Mutations at the interface between a three-helix minibinder and a Listeria DUF1433 domain

The surface covered by the binder was mostly β-strand, edged by two short loop segments. It belonged to a DUF1433 domain-containing protein from Listeria, and the chain studied may be one domain of a larger protein. Every structure and every outcome described here was computed, and no laboratory measurement of affinity supports them.

Target sequence: MKHLENRALFNEQKEKVTLYLKHNIPDFKTVTFTNEEFNPIGISIDGYINTDKNLSFTAGKDVKIFSCSDELDKMFKEPRKGYDEILSGLKSYED

Starting binder sequence: MSKENKELFEEIAEMFAKAQEREQAKYKSPKEVKELRKEILKAFEEFLKENYPELYEEYYINN

This is the structural model for those sequences.
Amino acid sequence: MKHLENRALFNEQKEKVTLYLKHNIPDFKTVTFTNEEFNPIGISIDGYINTDKNLSFTAGKDVKIFSCSDELDKMFKEPRKGYDEILSGLKSYED
Amino acid sequence: MSKENKELFEEIAEMFAKAQEREQAKYKSPKEVKELRKEILKAFEEFLKENYPELYEEYYINN
């Protein structure tokens, strides 16, 4: 029971991380998630992009916390948009 | 856990999650953020143990 609930929660969060990466990284191709942790104050999702383990990240719930390697950081377009900002833009266009 | 205790637990957890968000700005690397998260979790557990022992027992002991 708990595994299925956590699995759905992590899948939702992984989709948010993927949207965040796609929006901010022009050369984004793929994401691979390597670790998932759940605790009372939040979640942590780790991974890397483009099959390159040097392009690594760790993200918190709703991508409110996002940290990445220097190599991945250089691939972000500027200015970098947070997930809440991306979501607000998408809702405006959907009207 | 009672509905009131669950709501209180979640409110306290949100306070610590917000504290983590504020402190994250001081750290850039994934390693440093993971260490910060570990410290915030420890502080959350100690806060419950000292100030809300019933919640601490329900979550950490009776689990």
């Amino acid at each position: 029971m708990k595994h299925l609930e956590n699995r759905a929660l992590f899948n939702e969060q992984k989709e948010k991380v993927t949207l965040y990466l796609k929006h901010n990284i022009p050369d984004f191709k793929t994401v691979t998630f390597t670790n998932e942790e759940f605790n009372p104050i939040g979640i942590s999702i780790d991974g890397y992009i483009n099959t390159d383990k040097n392009l690594s990240f760790t993200a918190g719930k709703d991508v409110k916390i996002f940290s990445c390697s220097d190599e991945l950081d250089k691939m972000f377009k500027e200015p970098r948009k947070g997930y809440d900002e991306i979501l607000s833009g998408l809702k405006s266009y959907e009207d | 856990m009672s509905k009131e205790n669950k709501e209180l637990f979640e409110e306290i957890a949100e306070m610590f999650a917000k504290a983590q968000e504020r402190e994250q700005a001081k750290y850039k690397s994934p390693k440093e953020v993971k260490e910060l998260r570990k410290e915030i979790l420890k502080a959350f557990e100690e806060f419950l143990k000292e100030n809300y022992p019933e919640l601490y027992e329900e979550y950490y002991i009776n689990n």

On the target, strand residues from Asn35 to Asp46, Ser56 to Thr58 and Phe66 to Cys68 made up most of the site. The loops added two largely nonpolar spots, Pro40 with Ile41, and Ile65 beside the charged Lys64. The binder, 63 residues long, met this surface chiefly with its first two helices. In helix 1, Phe9, Phe16 and Ala17 lay against Pro40 or Ile41, while Gln20, Glu21 and Gln24 lay near Ile65. In helix 2, Pro30 and Val33 covered Thr58 and Ser67, Lys34 formed a salt bridge with Asp46, and Ile40, Leu41 and Phe44 rested on Ile41. Tyr59 of helix 3 touched Pro40. Each candidate was compared with the template, the best design up to that point.

1. The first candidate carried S29T, in the loop before helix 2, and R37H, in helix 2. Together, the mutations were predicted to leave binding to the target where it was, and the template was kept. The Arg37 side chain had hydrogen-bonded to the backbone of the target's Ile43 and lain against Ser44; His37 only grazed Ser44. Leu41 also lost its contact with Ile41. Residue 29 made marginal contact before and after. The lost contacts do not explain why the prediction held level.

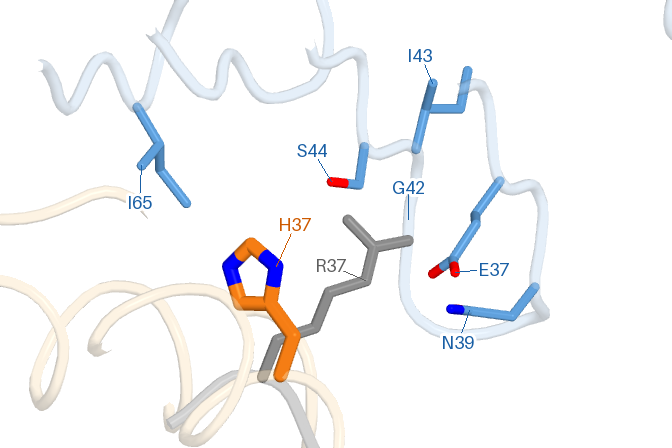
Close-up of R37H, with the old side chain in gray, the new one in orange and the target's Glu37, Asn39, Gly42, Ile43, Ser44 and Ile65 in blue. Only one of the repeated predictions is pictured each time, with dashes for its possible hydrogen bonds; some don't hold up in repeat predictions, and the text doesn't count them.

2. A13P and M15K, both in helix 1, were combined next. Tested, this candidate would be expected to come out behind the template, which was retained. Ala13 had lightly touched the target's Pro40 and Ile41, whereas Met15 had no lasting contact with it. The model of the variant gave no dependable placement on the target. Proline fits poorly inside a helix, so A13P may have disturbed helix 1, although the pair was not separated.

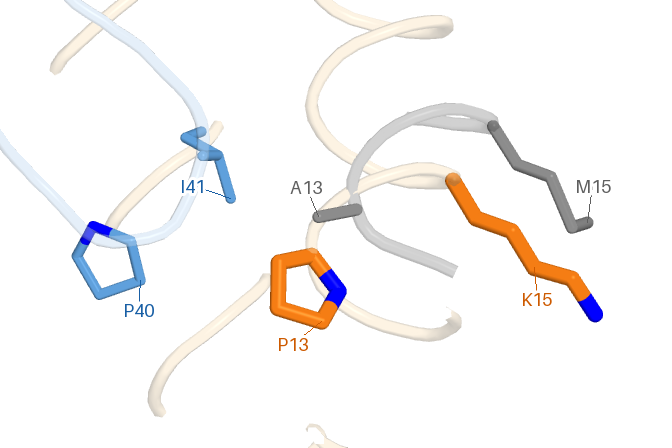
Close-up of A13P and M15K, with the target's Pro40 and Ile41.

3. The third candidate joined Q24Y, in helix 1, to N63Q, at the C-terminal end of the chain. Its predicted affinity stood above that of the template, and both mutations were carried forward. Gln24 had rested on the target's Ile65. Tyr24 kept that contact, added one with Phe66, and hydrogen-bonded through its side chain to the Phe66 backbone. Residue 63 touched nothing on the target in either form. The larger aromatic side chain probably suited this nonpolar spot better, though N63Q was never tested apart from it.

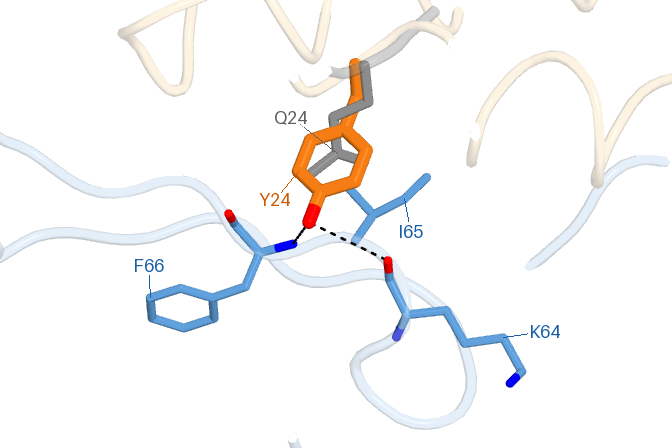
Close-up of Q24Y, with the target's Lys64, Ile65 and Phe66.

4. P30I, at the start of helix 2, was paired with F44D, further along the same helix. The combination was predicted to shift binding strongly and unfavorably, and the template stayed. Pro30 had covered the target's Phe57, Thr58, Ser67 and Cys68, and Phe44 had covered Pro40 and Ile41. The variant could not be placed reliably. An acidic side chain in place of an aromatic one beside Pro40 and Ile41 is a likely cause, but the share owed to P30I is unknown.

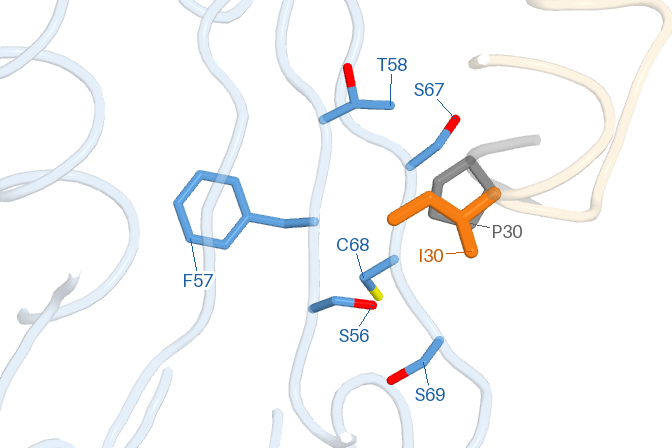
Close-up of P30I, with the target's Ser56, Phe57, Thr58, Ser67, Cys68 and Ser69.

5. The fifth candidate combined E21M, in helix 1, with K34R, in helix 2. If tested, it should come out behind the template, which therefore remained in place. Glu21 had lain along the target's Lys64 and Ile65, and Lys34 had paired with the acidic Asp46. Neither new contact could be read from the model, whose placement was uncertain. Methionine offers no charge or polar group to Lys64, which may have counted against it.

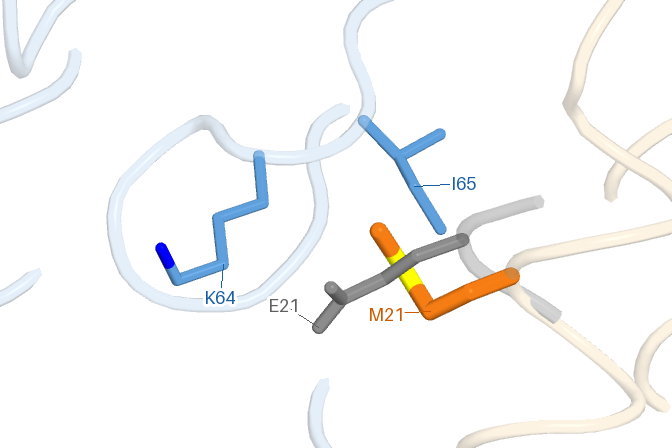
Close-up of E21M, with the target's Lys64 and Ile65.

6. E21Q was then tried, again with K34R. Predicted affinity stood level with that of the template, and neither mutation was adopted. Gln21 kept its contact with the target's Lys64 but lost the one with Ile65, while Arg34 preserved the salt bridge with Asp46. Because K34R was common to this candidate and the previous one, the difference between them lay at position 21. A polar side chain there, charged or not, appears to suit Lys64 better than methionine.

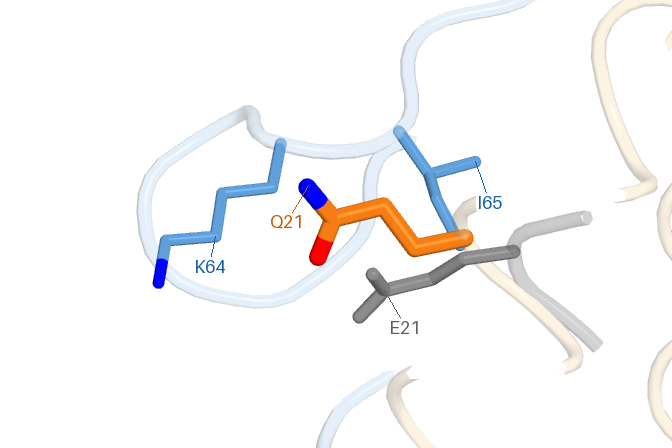
Close-up of E21Q, with the target's Lys64 and Ile65.

7. Two tyrosines were introduced together, Q20Y in helix 1 and R37Y in helix 2. They were predicted to shift binding favorably, and both entered the template. Tyr20 stayed on the target's Ile65. Tyr37 spread over Glu37, Ile41, Gly42, Ile43 and Ser44, and its side chain hydrogen-bonded to Asn39 and to the Gly42 backbone. The binder's Ala13 now rested on Pro40, and its Lys34 gained a salt bridge with Glu37; Tyr24 lost its contacts with Phe66. Tyrosine's mix of aromatic and polar character probably favored position 37, but the pair was not divided.

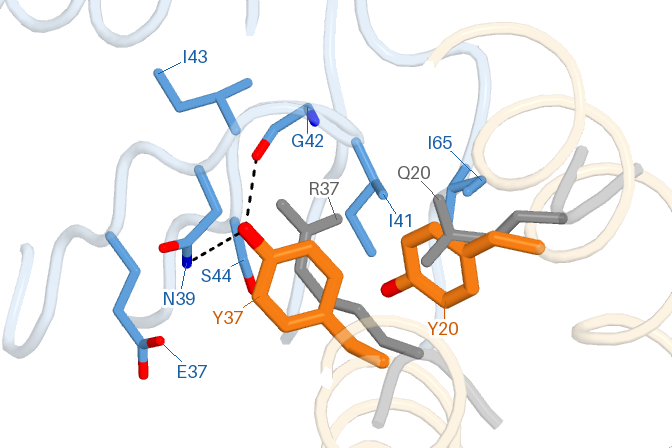
Close-up of R37Y and Q20Y, with the target's Glu37, Asn39, Ile41, Gly42, Ile43, Ser44 and Ile65.

8. P30E, at the start of helix 2, was tested with Y59F, in helix 3. A test would be expected to put this candidate far behind the template, which was unchanged. Pro30 had covered the target's Phe57, Thr58, Ser67 and Cys68, and Tyr59 had touched Pro40. No trustworthy placement was obtained. Glutamate brings charge to a partly nonpolar patch, but the nonpolar P30I had also come with a large predicted loss, so charge alone cannot account for position 30.

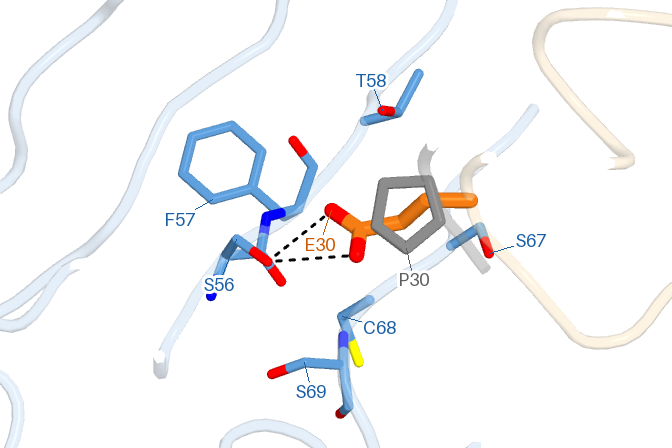
Close-up of P30E, with the target's Ser56, Phe57, Thr58, Ser67, Cys68 and Ser69.

9. The ninth candidate placed A17S in helix 1 and L41A in helix 2. Its predicted affinity stood above that of the template, and both mutations were kept. Ser17 still lay on the target's Ile41 and added a side-chain hydrogen bond to that residue's backbone. Ala41 kept Asn39 but gave up Ile41, which Phe16 now covered. Tyr37 exchanged its bond to the Asn39 side chain for one to the Asn39 backbone and moved off Glu37. The new polar group at position 17 may have helped; the separate effect of L41A is unresolved.

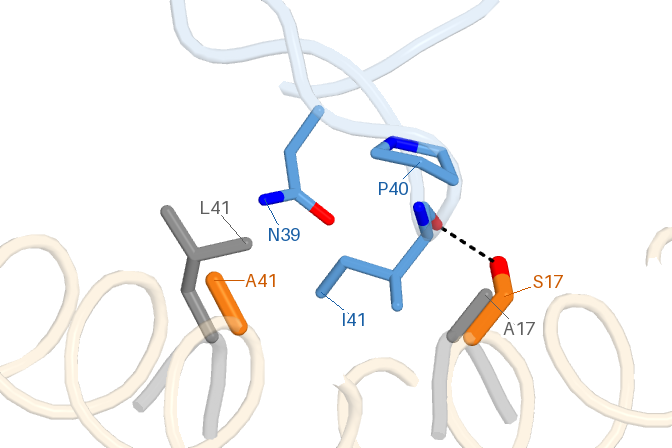
Close-up of L41A and A17S, with the target's Asn39, Pro40 and Ile41.

10. Y24F, in helix 1, was combined with Y60G, in helix 3. The pair was predicted to shift binding unfavorably, and the template was retained. Phe24 still lay on the target's Ile65. Tyr60 had only brushed Pro40, and Gly60 did not reach the target at all, while the binder's Glu45 gained a hydrogen bond to Asn39. These small changes do not clearly explain the loss. Glycine may have loosened helix 3, but the missing hydroxyl at position 24 cannot be excluded.

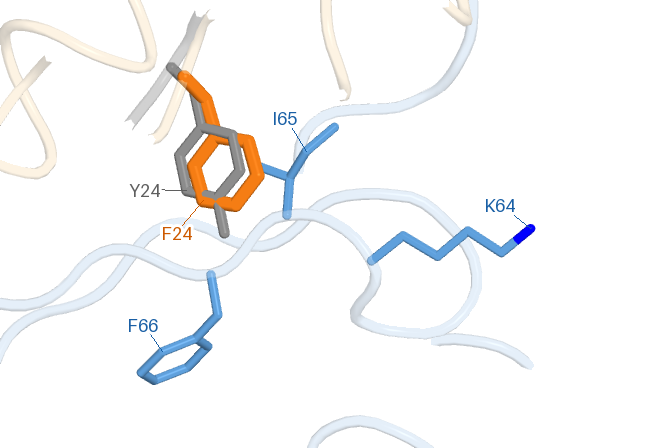
Close-up of Y24F, with the target's Lys64, Ile65 and Phe66.

11. M15K, in helix 1, returned with a new partner, E39K, in helix 2. If tested, this candidate should come out level with the template, and neither lysine was adopted. Neither position had a lasting contact with the target before or after mutation, which fits the flat prediction. The result also makes M15K a less likely source of the earlier loss seen with A13P, although the template had changed in between.

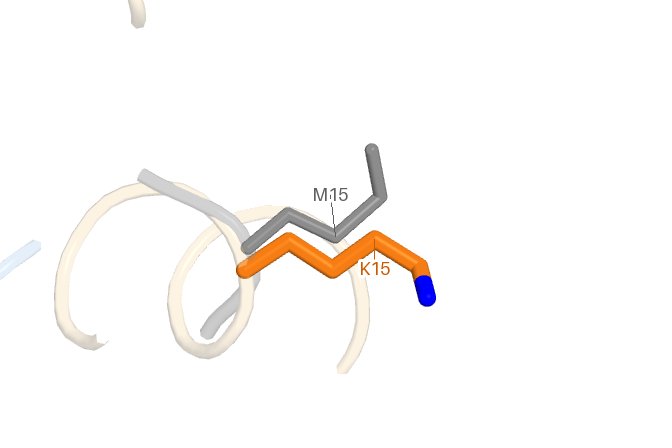
Close-up of M15K, with no target residue near enough to be drawn.

12. I40Y, in helix 2, was joined to Y60L, in helix 3. Predicted affinity stood level with that of the template, which was left as it was. Ile40 had rested on the target's Ile41, but Tyr40 only skimmed it. Leu60 lost the faint touch that Tyr60 had made with Pro40, and Glu45 gained a hydrogen bond to Asn39. That gain may have offset the weaker contact at position 40.

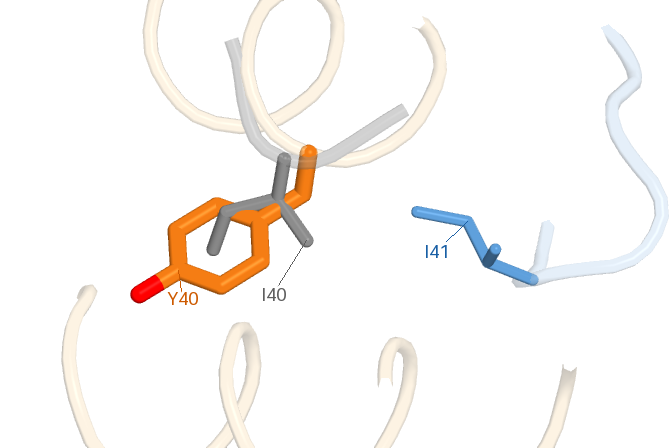
Close-up of I40Y, with the target's Ile41.

13. Y37K and A41Q, one helical turn apart in helix 2, came next. Together they were predicted to shift binding strongly and unfavorably, so the template stood. Lys37 kept contact with the target's Ile41 and hydrogen-bonded to Ser44 and to the backbones of Gly42 and Ile43. Gln41 touched Asn39 and Ile41, with a hydrogen bond to Asn39. Phe16 came away from Ile41, however, and the binder's Lys34 lost its salt bridge with Glu37. Tyr24 regained its bond to the Phe66 backbone. Losing the aromatic ring at position 37 probably mattered more than the new polar contacts.

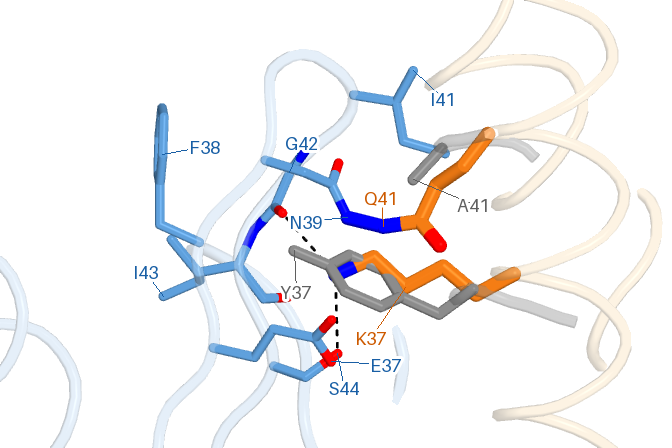
Close-up of Y37K and A41Q, with the target's Glu37, Phe38, Asn39, Ile41, Gly42, Ile43 and Ser44.

14. E10K, in helix 1, was paired with K34Q, in helix 2. The candidate would be expected to test level with the template, and it was not carried forward. Lys34 had formed salt bridges with the target's Glu37 and Asp46. Gln34 instead hydrogen-bonded to Asp46 and lay near Thr58. Tyr37 gained a bond to the Glu37 backbone, Pro30 lost Ser67, and residue 10 made no lasting contact in either form. A polar, uncharged side chain could still serve Asp46, which may explain the level result.

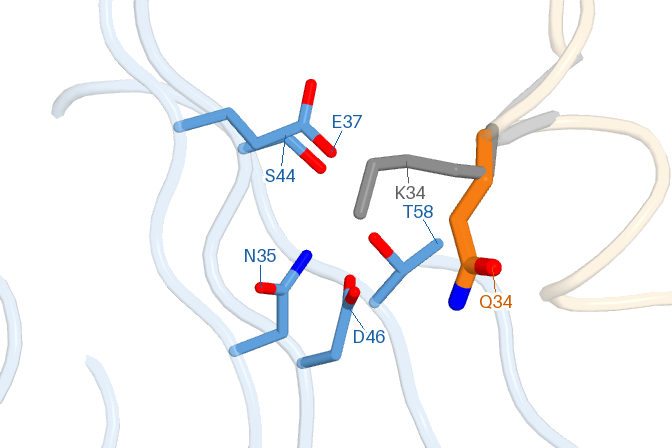
Close-up of K34Q, with the target's Asn35, Glu37, Ser44, Asp46 and Thr58.

15. Y20R, in helix 1, was combined with Y37K, in helix 2. Predicted affinity stood far below that of the template, which was kept. Tyr20 had covered the target's Ile65, and Tyr37 had spanned Ile41 to Ser44 with hydrogen bonds to the Asn39 and Gly42 backbones. The variant had no reliable placement. Y37K had now accompanied two large predicted losses with different partners, which strengthens the case against lysine there; the effect of Y20R remains unseparated.

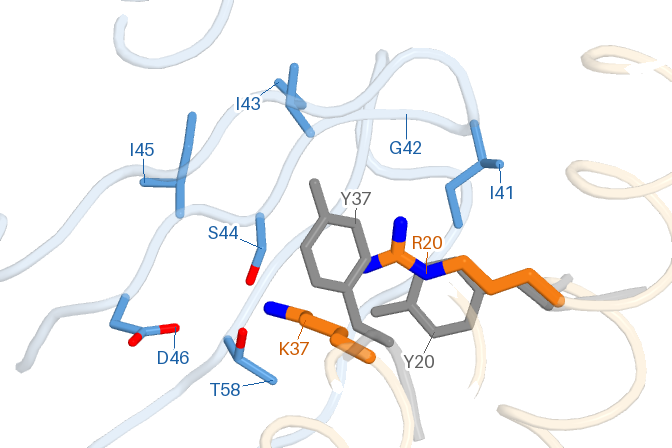
Close-up of Y37K and Y20R, laid onto the pose of the earlier design, with the target's Ile41, Gly42, Ile43, Ser44, Ile45, Asp46 and Thr58.

16. Helix 1 then received A13Y and F16P. The two were predicted to shift binding strongly and unfavorably, and the template was unchanged. Tyr13 lay on the target's Pro40 and Ile41, and its side chain hydrogen-bonded to the backbones of Pro40, Ile41 and Gly42. Pro16 still touched Ile41. Lys34 gained a bond to Ser44, and Tyr37 turned from the Asn39 backbone to its side chain. The contacts alone would not suggest a loss; proline disturbing the helix is the likelier reason.

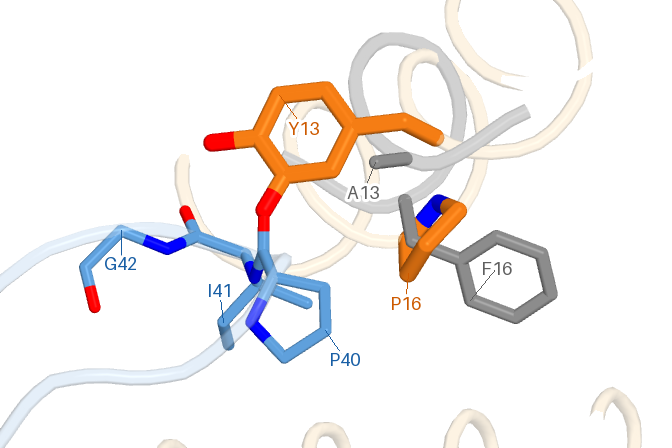
Close-up of A13Y and F16P, with the target's Pro40, Ile41 and Gly42.

17. Y24H, in helix 1, was tested with V33Q, in helix 2. This candidate should come out far behind the template if tested, and neither mutation was kept. His24 remained on the target's Ile65. Val33 had covered Thr58 and Ser67; Gln33 left Thr58, touched Ile65 and hydrogen-bonded to Ser67. Nearby, the backbone of Ser29 lost its hydrogen bond to Ser67, and Pro30 lost Thr58. Replacing nonpolar valine with polar glutamine may have weakened this patch, though Y24H could also have contributed.

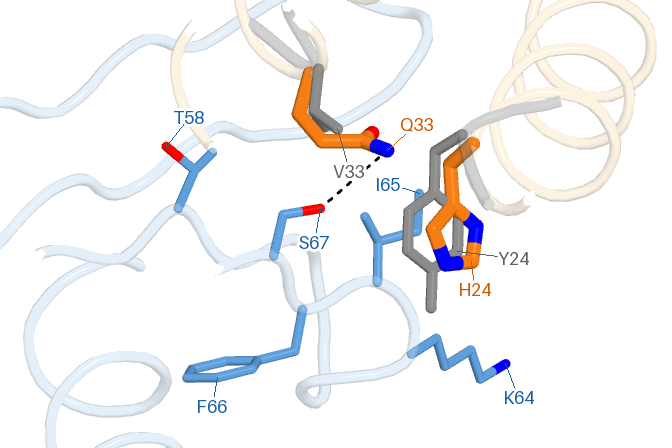
Close-up of V33Q and Y24H, with the target's Thr58, Lys64, Ile65, Phe66 and Ser67.

18. The last candidate carried A13K, in helix 1, and A41F, in helix 2. Its predicted affinity stood below that of the template, which was retained. Lys13 stayed on the target's Pro40, and Phe41 covered Asn39, Pro40 and Ile41. Tyr20 reached Ile41, Lys34 bonded to Ser44, and Tyr37 touched Glu37. In exchange, Phe9 left Pro40, Phe16 left Ile41, and Tyr37 lost its bond to the Asn39 backbone. The bulk of Phe41 may have displaced these neighbors.

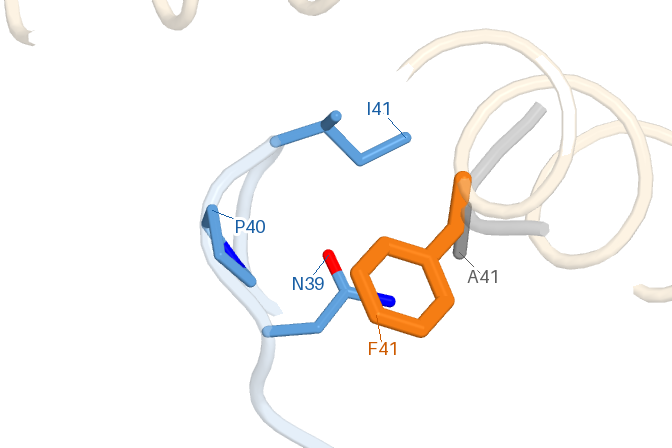
Close-up of A41F, with the target's Asn39, Pro40 and Ile41.

The best design overall was therefore the template set by the ninth candidate, carrying A17S, Q20Y, Q24Y, R37Y, L41A and N63Q. It was predicted to bind far better than the starting design.

Final binder sequence: MSKENKELFEEIAEMFSKAYEREYAKYKSPKEVKELYKEIAKAFEEFLKENYPELYEEYYINQ

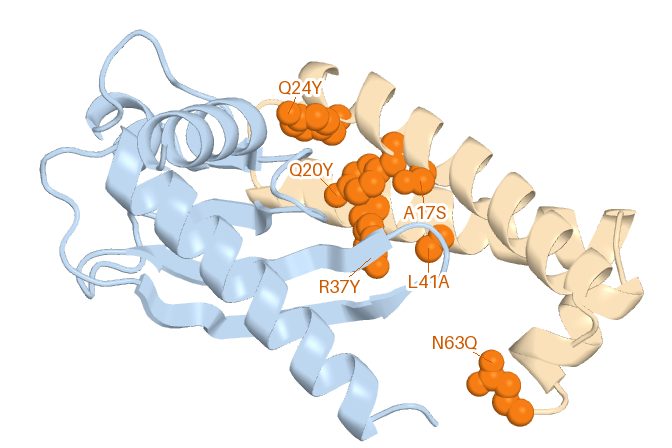
The whole final complex, with the target in pale blue, the binder in pale orange and the side chains that differ from the start as orange spheres.

Taken together, the predictions favored a binder that laid two helices across this surface and matched its alternation of nonpolar and polar spots. Around Pro40 and Ile41, they favored Phe9, Phe16 and Phe44 as nonpolar cover, with small residues at 17 and 41; the serine at 17 also bonded to the Ile41 backbone. At Ile65, tyrosines at 20 and 24 were favored, although each arrived with a partner. Position 37 appeared to want tyrosine, which combined broad contact with hydrogen bonds to the target's backbone, and lysine there was best avoided. Opposite Lys64, position 21 accepted glutamate or glutamine but not methionine. Opposite Asp46, position 34 accepted lysine, arginine or glutamine. Pro30 and Val33, over Thr58 and Ser67, were best left alone, since every candidate that changed either was predicted to be far worse, though never by that change alone. Proline inside helix 1 was also best avoided, with the same reservation. Positions 10, 15 and 39 made no lasting contact and offered little to gain. Finally, added contacts were no guarantee of a better prediction: several candidates gained hydrogen bonds and still fell behind.